# Changes to a minibinder against a cyanobacterial IS200-like protein

The target is a transposase IS200-like domain-containing protein from Cyanophyceae, possibly a single domain of it.

Target sequence: MTIVETRHGTSLHHDRGKPITLYKPMTLYKGKYRVESTRLPHRDYSANGWYFVTICTRDRTFFFGDVISGEIHLSKIGQIAQQFWAEIPTHFKYVCIDAYVIMPNHIHGIIVIDRPHNTETRHGTSLHQSPSQSKDSANKFGPLKPNSLQSIVNGYKSSVTRWCRQNGHESFAWQPRFYDHIIRADESLDRIRDYIINNPAKWEDDKDNPANLWM

Starting binder sequence: MSERERLEAEVDEALASLDISDETRATLRARFRERIARFPEVRMLPIMLPGIPPADIEAIRRAAEGSASLELVQSLWSGLLVLFFIRPRR

Backbone model:
Amino acid sequence: MTIVETRHGTSLHHDRGKPITLYKPMTLYKGKYRVESTRLPHRDYSANGWYFVTICTRDRTFFFGDVISGEIHLSKIGQIAQQFWAEIPTHFKYVCIDAYVIMPNHIHGIIVIDRPHNTETRHGTSLHQSPSQSKDSANKFGPLKPNSLQSIVNGYKSSVTRWCRQNGHESFAWQPRFYDHIIRADESLDRIRDYIINNPAKWEDDKDNPANLWM
Amino acid sequence: MSERERLEAEVDEALASLDISDETRATLRARFRERIARFPEVRMLPIMLPGIPPADIEAIRRAAEGSASLELVQSLWSGLLVLFFIRPRR
Repeated sequence: MTIVETRHGTSLHHDRGKPITLYKPMTLYKGKYRVESTRLPHRDYSANGWYFVTICTRDRTFFFGDVISGEIHLSKIGQIAQQFWAEIPTHFKYVCIDAYVIMPNHIHGIIVIDRPHNTETRHGTSLHQSPSQSKDSANKFGPLKPNSLQSIVNGYKSSVTRWCRQNGHESFAWQPRFYDHIIRADESLDRIRDYIINNPAKWEDDKDNPANLWM
Repeated sequence: MSERERLEAEVDEALASLDISDETRATLRARFRERIARFPEVRMLPIMLPGIPPADIEAIRRAAEGSASLELVQSLWSGLLVLFFIRPRR
């Protein structure tokens, strides 16, 4: 099996005698900056923008299915994760999604937040946020909260977990937190979209390697 | 032509090819245009399909099975159908 280094075009078998399992599952996830980029406390994730996110399962367990011959074959949990992702825009006002992929042990996706200026002013008057209005939103991803990225992702993760508990998949668990990157105006959105879409084709060489997008 | 106008035209073309009633086509067009007004550059535009006649739902499902630009998804939460318009790669 050709390793990521061959894909990058220079060194074959930079193994140095180390066991593959020692580097693959933990090093790729927990490289010194991948999880840490999601640990910025107090960051305001409610700003308008396009956010690339990566959400991982606990211990990189393959809850969502397998990739076979470059194609994802979703488990039942994976189908639910995909379907609930598609439902994100129905639960969060001023939120949409773009490209996404459900991989066996993680999800990549683009979440778009675009609130109008008037919404913040109207929030000051509270006409749209009377206490009784929040009950309609609570039935899907919890109450209508500010459309912060953290609220959106945590609502999504909670919905999948709840379905799993209710349907005999009690061992399902997420890795805590998530990785995010707000896409800058000088970055190629199409390159990020291509990374997401091509994830299944590159699975065997680059399992759990979100760092390739960052390099 | 603006990105909004291009996306509106692409959606209109996809809807015109559907074997659905004129009333349904107008409803879908209006729902997509509301999403486009907010998100003119997203690749995937979802709309929900409450109130669409079953015969037109079936026509949409058939068209989506072979389509690169339309995908129909059943919500397990609400029971509502979600129709995605998916832009071709540039």

Every structure and effect reported here comes from computational prediction rather than measurement.

## Trial 1: E41Y + M44H + V73L + R89K

Predicted binding is reduced relative to the starting binder, which remains the incumbent. There, binder loop residue E41 lies against target W50 and hydrogen-bonds through its backbone to target R193. Strand residues M44 and V73 rest on target Y100 and Q83, respectively, while R89 only grazes target I197. The variant cannot be placed reliably, so its contacts are unknown, though a polar histidine may suit Y100 less well than flexible, nonpolar methionine.

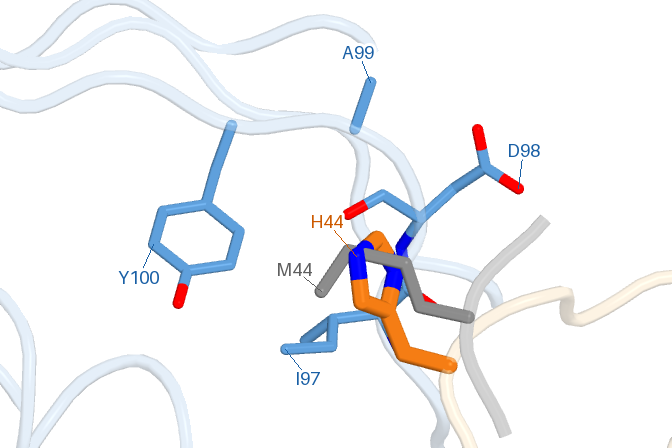
M44H overlaid on the incumbent's pose near target D98 and Y100, with the old side chain gray, the new one orange and target residues blue. Here and below, any dashes link polar atoms that lie close in one sampled model; the text goes by what most predictions agree on, which may be fewer bonds.

## Trial 2: M44I + P46T + L76P

This combination is predicted to be severely damaging and is discarded. In the incumbent, M44 meets target Y100, its strand neighbor P46 meets target P89, and loop residue L76 covers target Q83 and F84 while forming a backbone hydrogen bond to E87. Proline restricts backbone geometry, so removing one and adding another could alter both segments, but no dependable pose is available to test this.

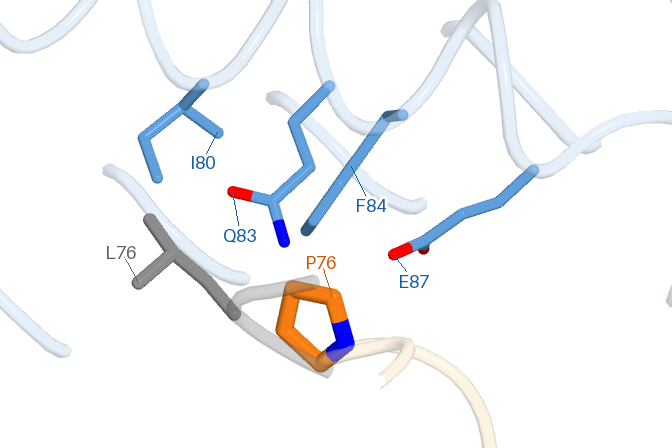
L76P beside target I80, Q83, F84 and E87.

## Trial 3: R43M + M44F + L76F + R89A

Predicted affinity decreases sharply, and the incumbent stands. Its loop residue R43 lies along target R193 and makes a backbone hydrogen bond to target D98, which methionine could in principle keep. The rigid phenylalanine rings might crowd target Y100 at binder position 44 or target Q83 and F84 at position 76, although the variant's placement is too uncertain to tell.

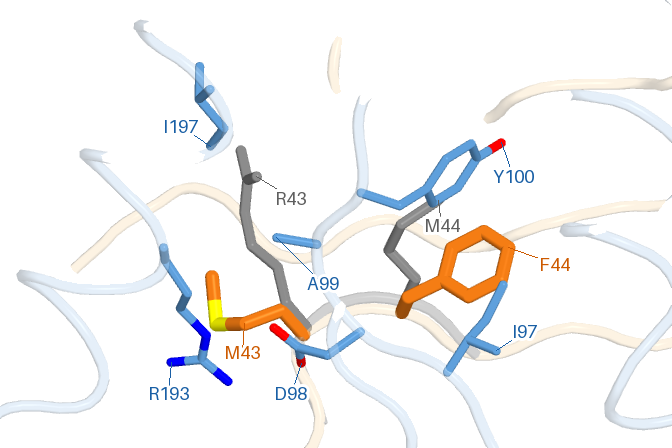
M44F and R43M overlaid on the incumbent's pose near target D98, Y100 and R193.

## Trial 4: F39V + Q74G + S75V + R89K

These changes are predicted to impair binding greatly and are dropped. Binder loop residue F39 spans target Y94, V95, C96, V112 and D114, a largely nonpolar patch that valine is probably too small to cover. On the second strand, S75V removes the hydroxyl suited to hydrogen bonding with target E87, and glycine may loosen the backbone where Q74 bonds to target Q83. No credible pose emerges to separate these possibilities.

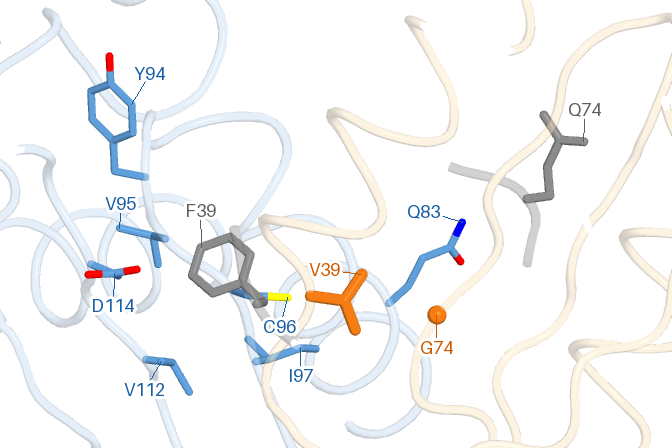
F39V and Q74G overlaid on the incumbent's pose near target Q83, Y94, C96 and V112.

## Trial 5: L7Y + E41S + V42A

Predicted binding is reduced, leaving the incumbent in place. Its L7, in the first helix, makes no lasting target contact, whereas E41 and V42 both lie against target W50, with V42 also reaching C96 and V112. Shortening both loop side chains plausibly leaves the tryptophan less covered, though the new binding geometry is unresolved.

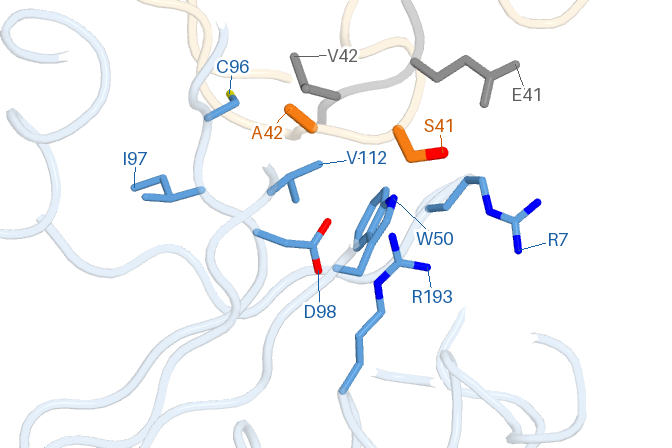
V42A and E41S near target W50, C96, V112 and R193.

## Trial 6: M48K + V73F + L76P + W77M

Predicted binding is greatly improved, and this variant becomes the incumbent. Binder F73 lies across target Q82, Q83 and A86, where valine reached only Q83. In the following loop, P76 keeps target Q83 and F84 and adds I80, but gives up the backbone bond to E87, as expected of a residue without an amide hydrogen. Binder M77 retains only F84 of the tryptophan's target partners F84, E87 and S159, and K48 rests on target T90 as methionine did.

Elsewhere, binder R38 gains contact with target Y94, and binder Q74 loses its backbone bond to Q83. Broader packing along the target helix may outweigh the lost hydrogen bonds, but no single change can be credited. L76P also appears in trial 2, so its presence alone does not decide the outcome.

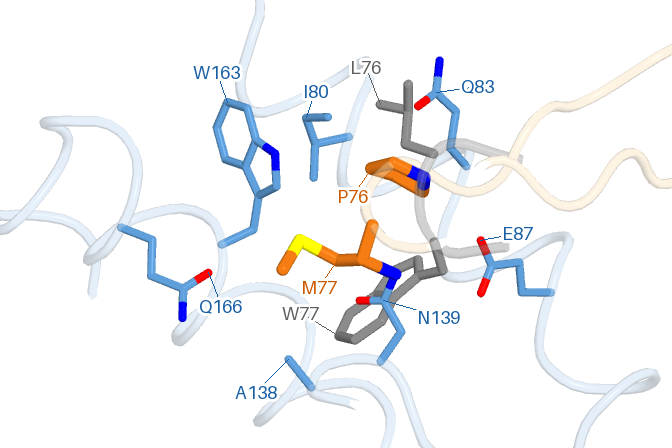
W77M and L76P near target I80, Q83, E87 and W163.

## Trial 7: M44I + Q74P + F85V

A large decrease in predicted affinity rules out this set. Binder I44 meets target D98 and Y100 just as M44 does in the incumbent, position 74 still only brushes target Q83, and position 85 stays without a stable target contact. The binder nevertheless shifts, gaining a salt bridge from R43 to target D190 and losing the contact between V42 and target C96. The local contacts do not explain the result; proline in the second strand or a smaller residue in the third may disturb the binder's own sheet.

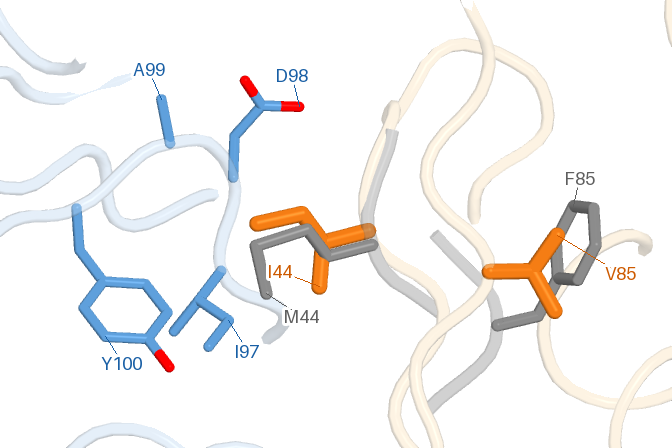
M44I and F85V, with target I97, D98, A99 and Y100.

## Trial 8: P76L + M77W + V82L

The variant is predicted to bind far more weakly and is set aside. It restores the original loop residues against target F84 and enlarges V82, a third-strand residue that touches target T90. The outcome is consistent with P76 and M77 suiting the target helix, but crowding by L82 is also possible, and the complex is too uncertain to distinguish them.

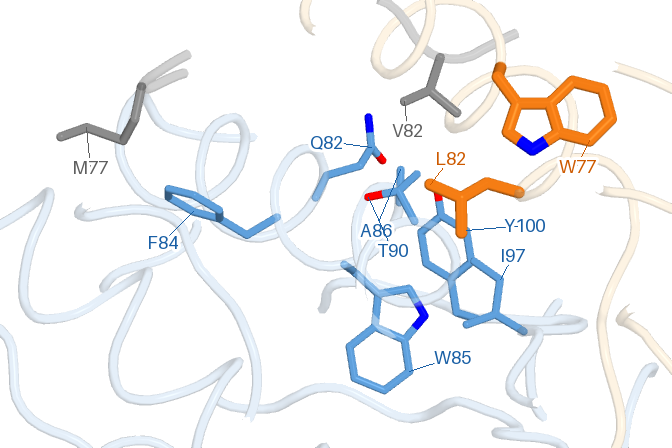
V82L and M77W overlaid on the incumbent's pose near target F84, A86 and T90.

## Trial 9: R35M + R43Y + M77Q

Together these are predicted to be highly damaging, so the incumbent is kept. In the binder's second helix, R35 hydrogen-bonds to the backbone of target V95; methionine lacks that donor group and only skims target C96. Binder Y43 preserves the backbone bond to target D98, adds contact with A99 and removes a positive charge beside R193, while Q77 still meets target F84.

Binder R38, V42 and P76 also lose packing against target D114, C96 and Q83, respectively. Any benefit from relieving charge repulsion appears too small to offset these losses and the missing hydrogen bond.

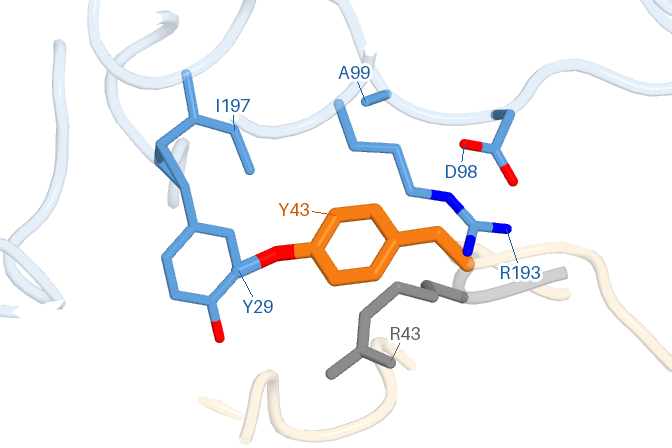
R43Y near target D98, A99 and R193, with the incumbent overlaid on the variant's pose.

## Trial 10: F39K + E41M + P46V + Q74E

Predicted binding is strongly reduced, and nothing is carried forward. Lysine puts a charge where binder F39 covers the patch around target C96 and V112, which would be costly to bury. The other changes affect contacts with target W50 (E41), with P89 and C96 (P46) and, marginally, with Q83 (Q74). Without a trustworthy pose, the lysine is only a suspect.

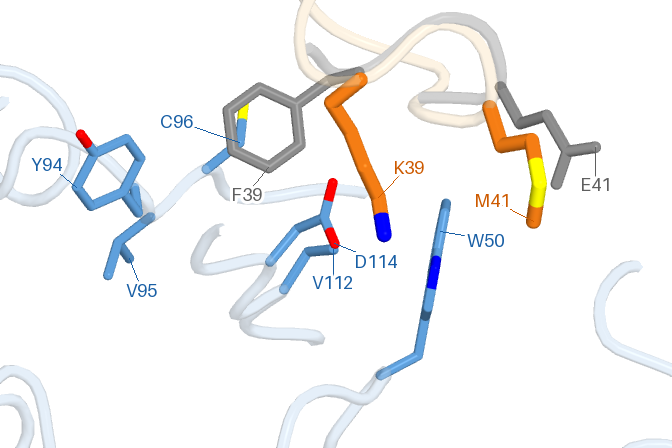
F39K and E41M overlaid on the incumbent's pose near target W50, Y94, C96 and V112.

## Trial 11: R35L + E41M + M44L + P46L

This set is predicted to impair binding severely and is not retained. As in trial 9, a nonpolar residue at binder position 35 cannot donate the hydrogen bond to target V95. Binder E41 also loses its charge beside target W50, and the first-strand leucines may fit poorly against target Y100 and P89. These remain inferences, since no well-defined complex is obtained.

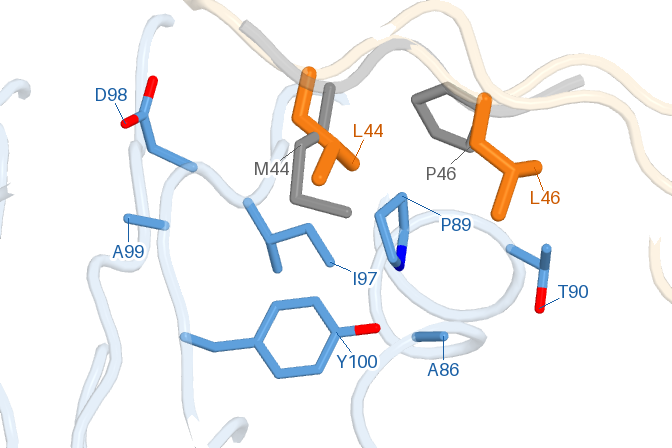
M44L and P46L near target P89, D98 and Y100.

## Trial 12: F39T + V42W + P76V

Predicted affinity again decreases steeply, and the incumbent is unaltered. Threonine offers little of the surface that binder F39 presents to target Y94, C96 and V112, and tryptophan may be too bulky where V42 meets target W50 and C96. P76V also relaxes the loop facing target I80 and F84. The variant has no reliable placement.

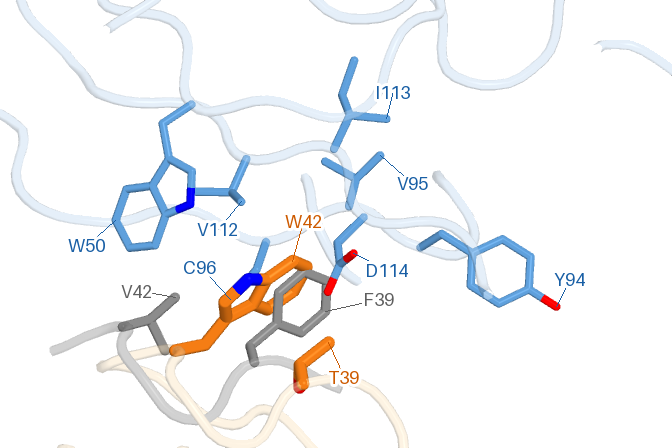
V42W and F39T near target W50, Y94, C96 and V112.

## Trial 13: R38Q + F39Y + M44A

The changes are predicted to be very damaging and are rejected. Neutral glutamine cannot reproduce the salt bridge from binder R38, in the second helix, to target D114. Tyrosine brings a hydroxyl to the mostly nonpolar site of F39, and alanine shortens the side chain facing target D98 and Y100. Each could contribute, but the resulting contacts cannot be determined.

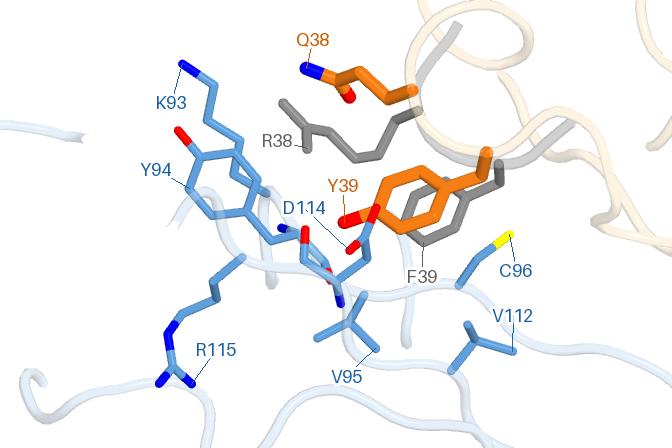
F39Y and R38Q overlaid on the incumbent's pose near target Y94, V112 and D114.

## Trial 14: T24S + M44I + P46T

Predicted binding is improved, making this variant the incumbent. Binder I44 keeps target D98 and Y100, T46 keeps target P89 but loses C96, and helix position 24 has no persistent target contact in either form. Binder R35 gains a hydrogen bond to the backbone of target K93, and binder F84 gains contact with target Y100.

Isoleucine and threonine are β-branched and favor strands, so they may help seat the sheet. However, both occur in trial 2, and M44I in trial 7, with much poorer predictions. Their value therefore seems to depend on the surrounding sequence, and a role for T24S cannot be excluded.

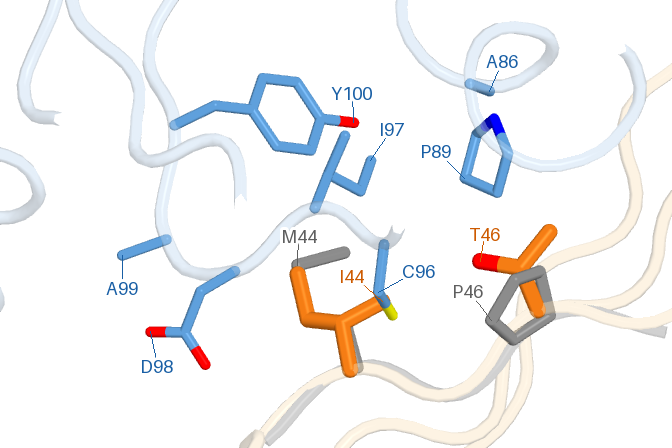
M44I and P46T near target P89, C96, D98 and Y100.

## Trial 15: V42R + R43E + P76S

Predicted binding is greatly reduced, so the incumbent stays. Glutamate at binder position 43 might be expected to complement target R193, but it also sits near acidic target D98. Arginine places a long, charged side chain where V42 meets target W50 and C96, and serine gives up the proline ring against target I80 and F84. With the pose undetermined, the charge reversal cannot be judged separately.

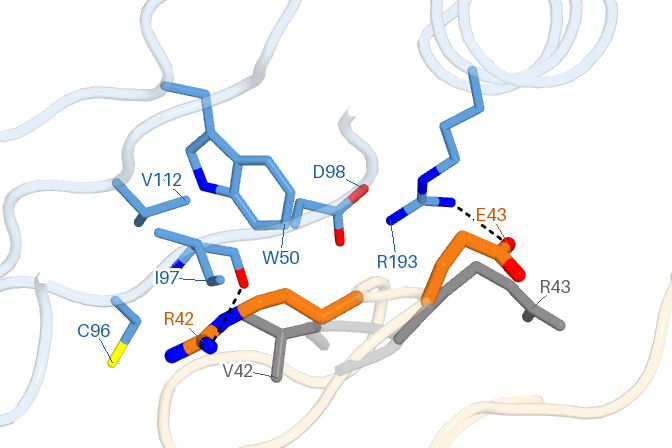
V42R and R43E near target W50, C96, D98 and R193.

## Trial 16: E34R + F39Y + R43N + S75L

This combination is predicted to impair binding heavily and is not adopted. Binder E34 has no regular target partner, but S75L removes the hydrogen-bonding hydroxyl facing target E87, and R43N shortens the side chain along target R193. F39Y again accompanies a large predicted loss, as in trial 13, though neither trial isolates it or yields an interpretable pose.

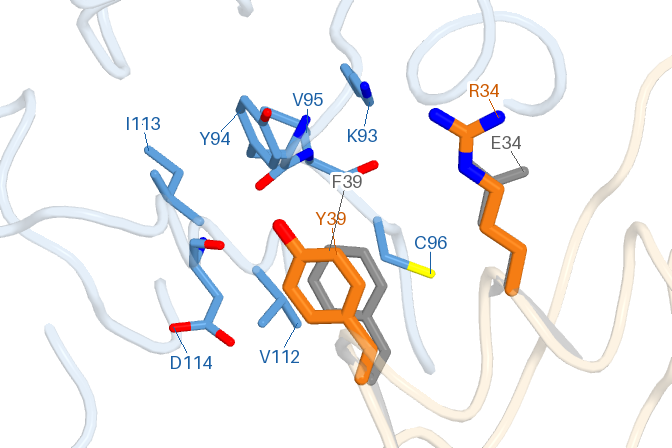
F39Y and E34R overlaid on the incumbent's pose near target Y94, C96, V112 and D114.

## Final design and target preferences

The best design is that of trial 14, which carries T24S + M44I + P46T + M48K + V73F + L76P + W77M. Its modelled interface is confident, and its predicted binding is greatly improved over the start.

Final binder sequence: MSERERLEAEVDEALASLDISDESRATLRARFRERIARFPEVRILTIKLPGIPPADIEAIRRAAEGSASLELFQSPMSGLLVLFFIRPRR

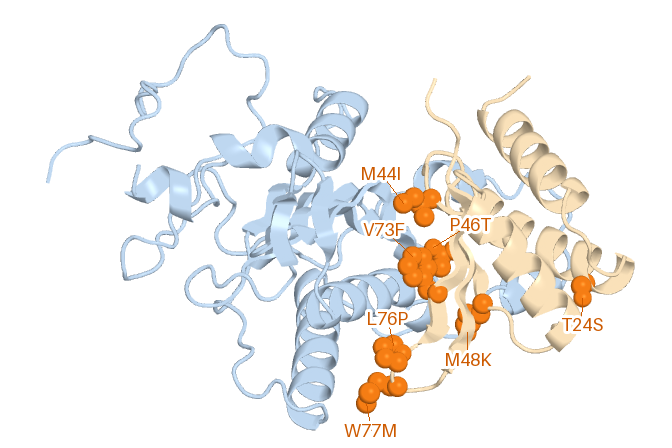
The final complex, with the target pale blue, the binder pale orange and side chains that differ from the start as orange spheres.

Around the target's strands, the predictions favor phenylalanine at binder position 39 over Y94, C96 and V112, and a compact nonpolar residue, V42, against W50 and C96. Binder R35 supplies hydrogen bonds to the backbone of target K93 and V95, and R38 pairs with target D114. The backbones of binder E41 and R43 bond to target R193 and D98, while binder I44 and F84 cover target Y100.

Along the target helix, the predictions favor an aromatic F73 over Q82, Q83 and A86, a P76 and M77 loop against F84, and a small hydrogen bond donor, S75, facing E87. Binder T46 meets target P89, and K48, L80 and V82 gather around target T90. Farther away, binder R89 forms a salt bridge with target D194.

The predictions argue against replacing F39, shrinking or enlarging V42, and removing the polar groups of R35, R38 or S75. Because every trial combines several changes, these preferences rest on groups of changes rather than on any one tested alone.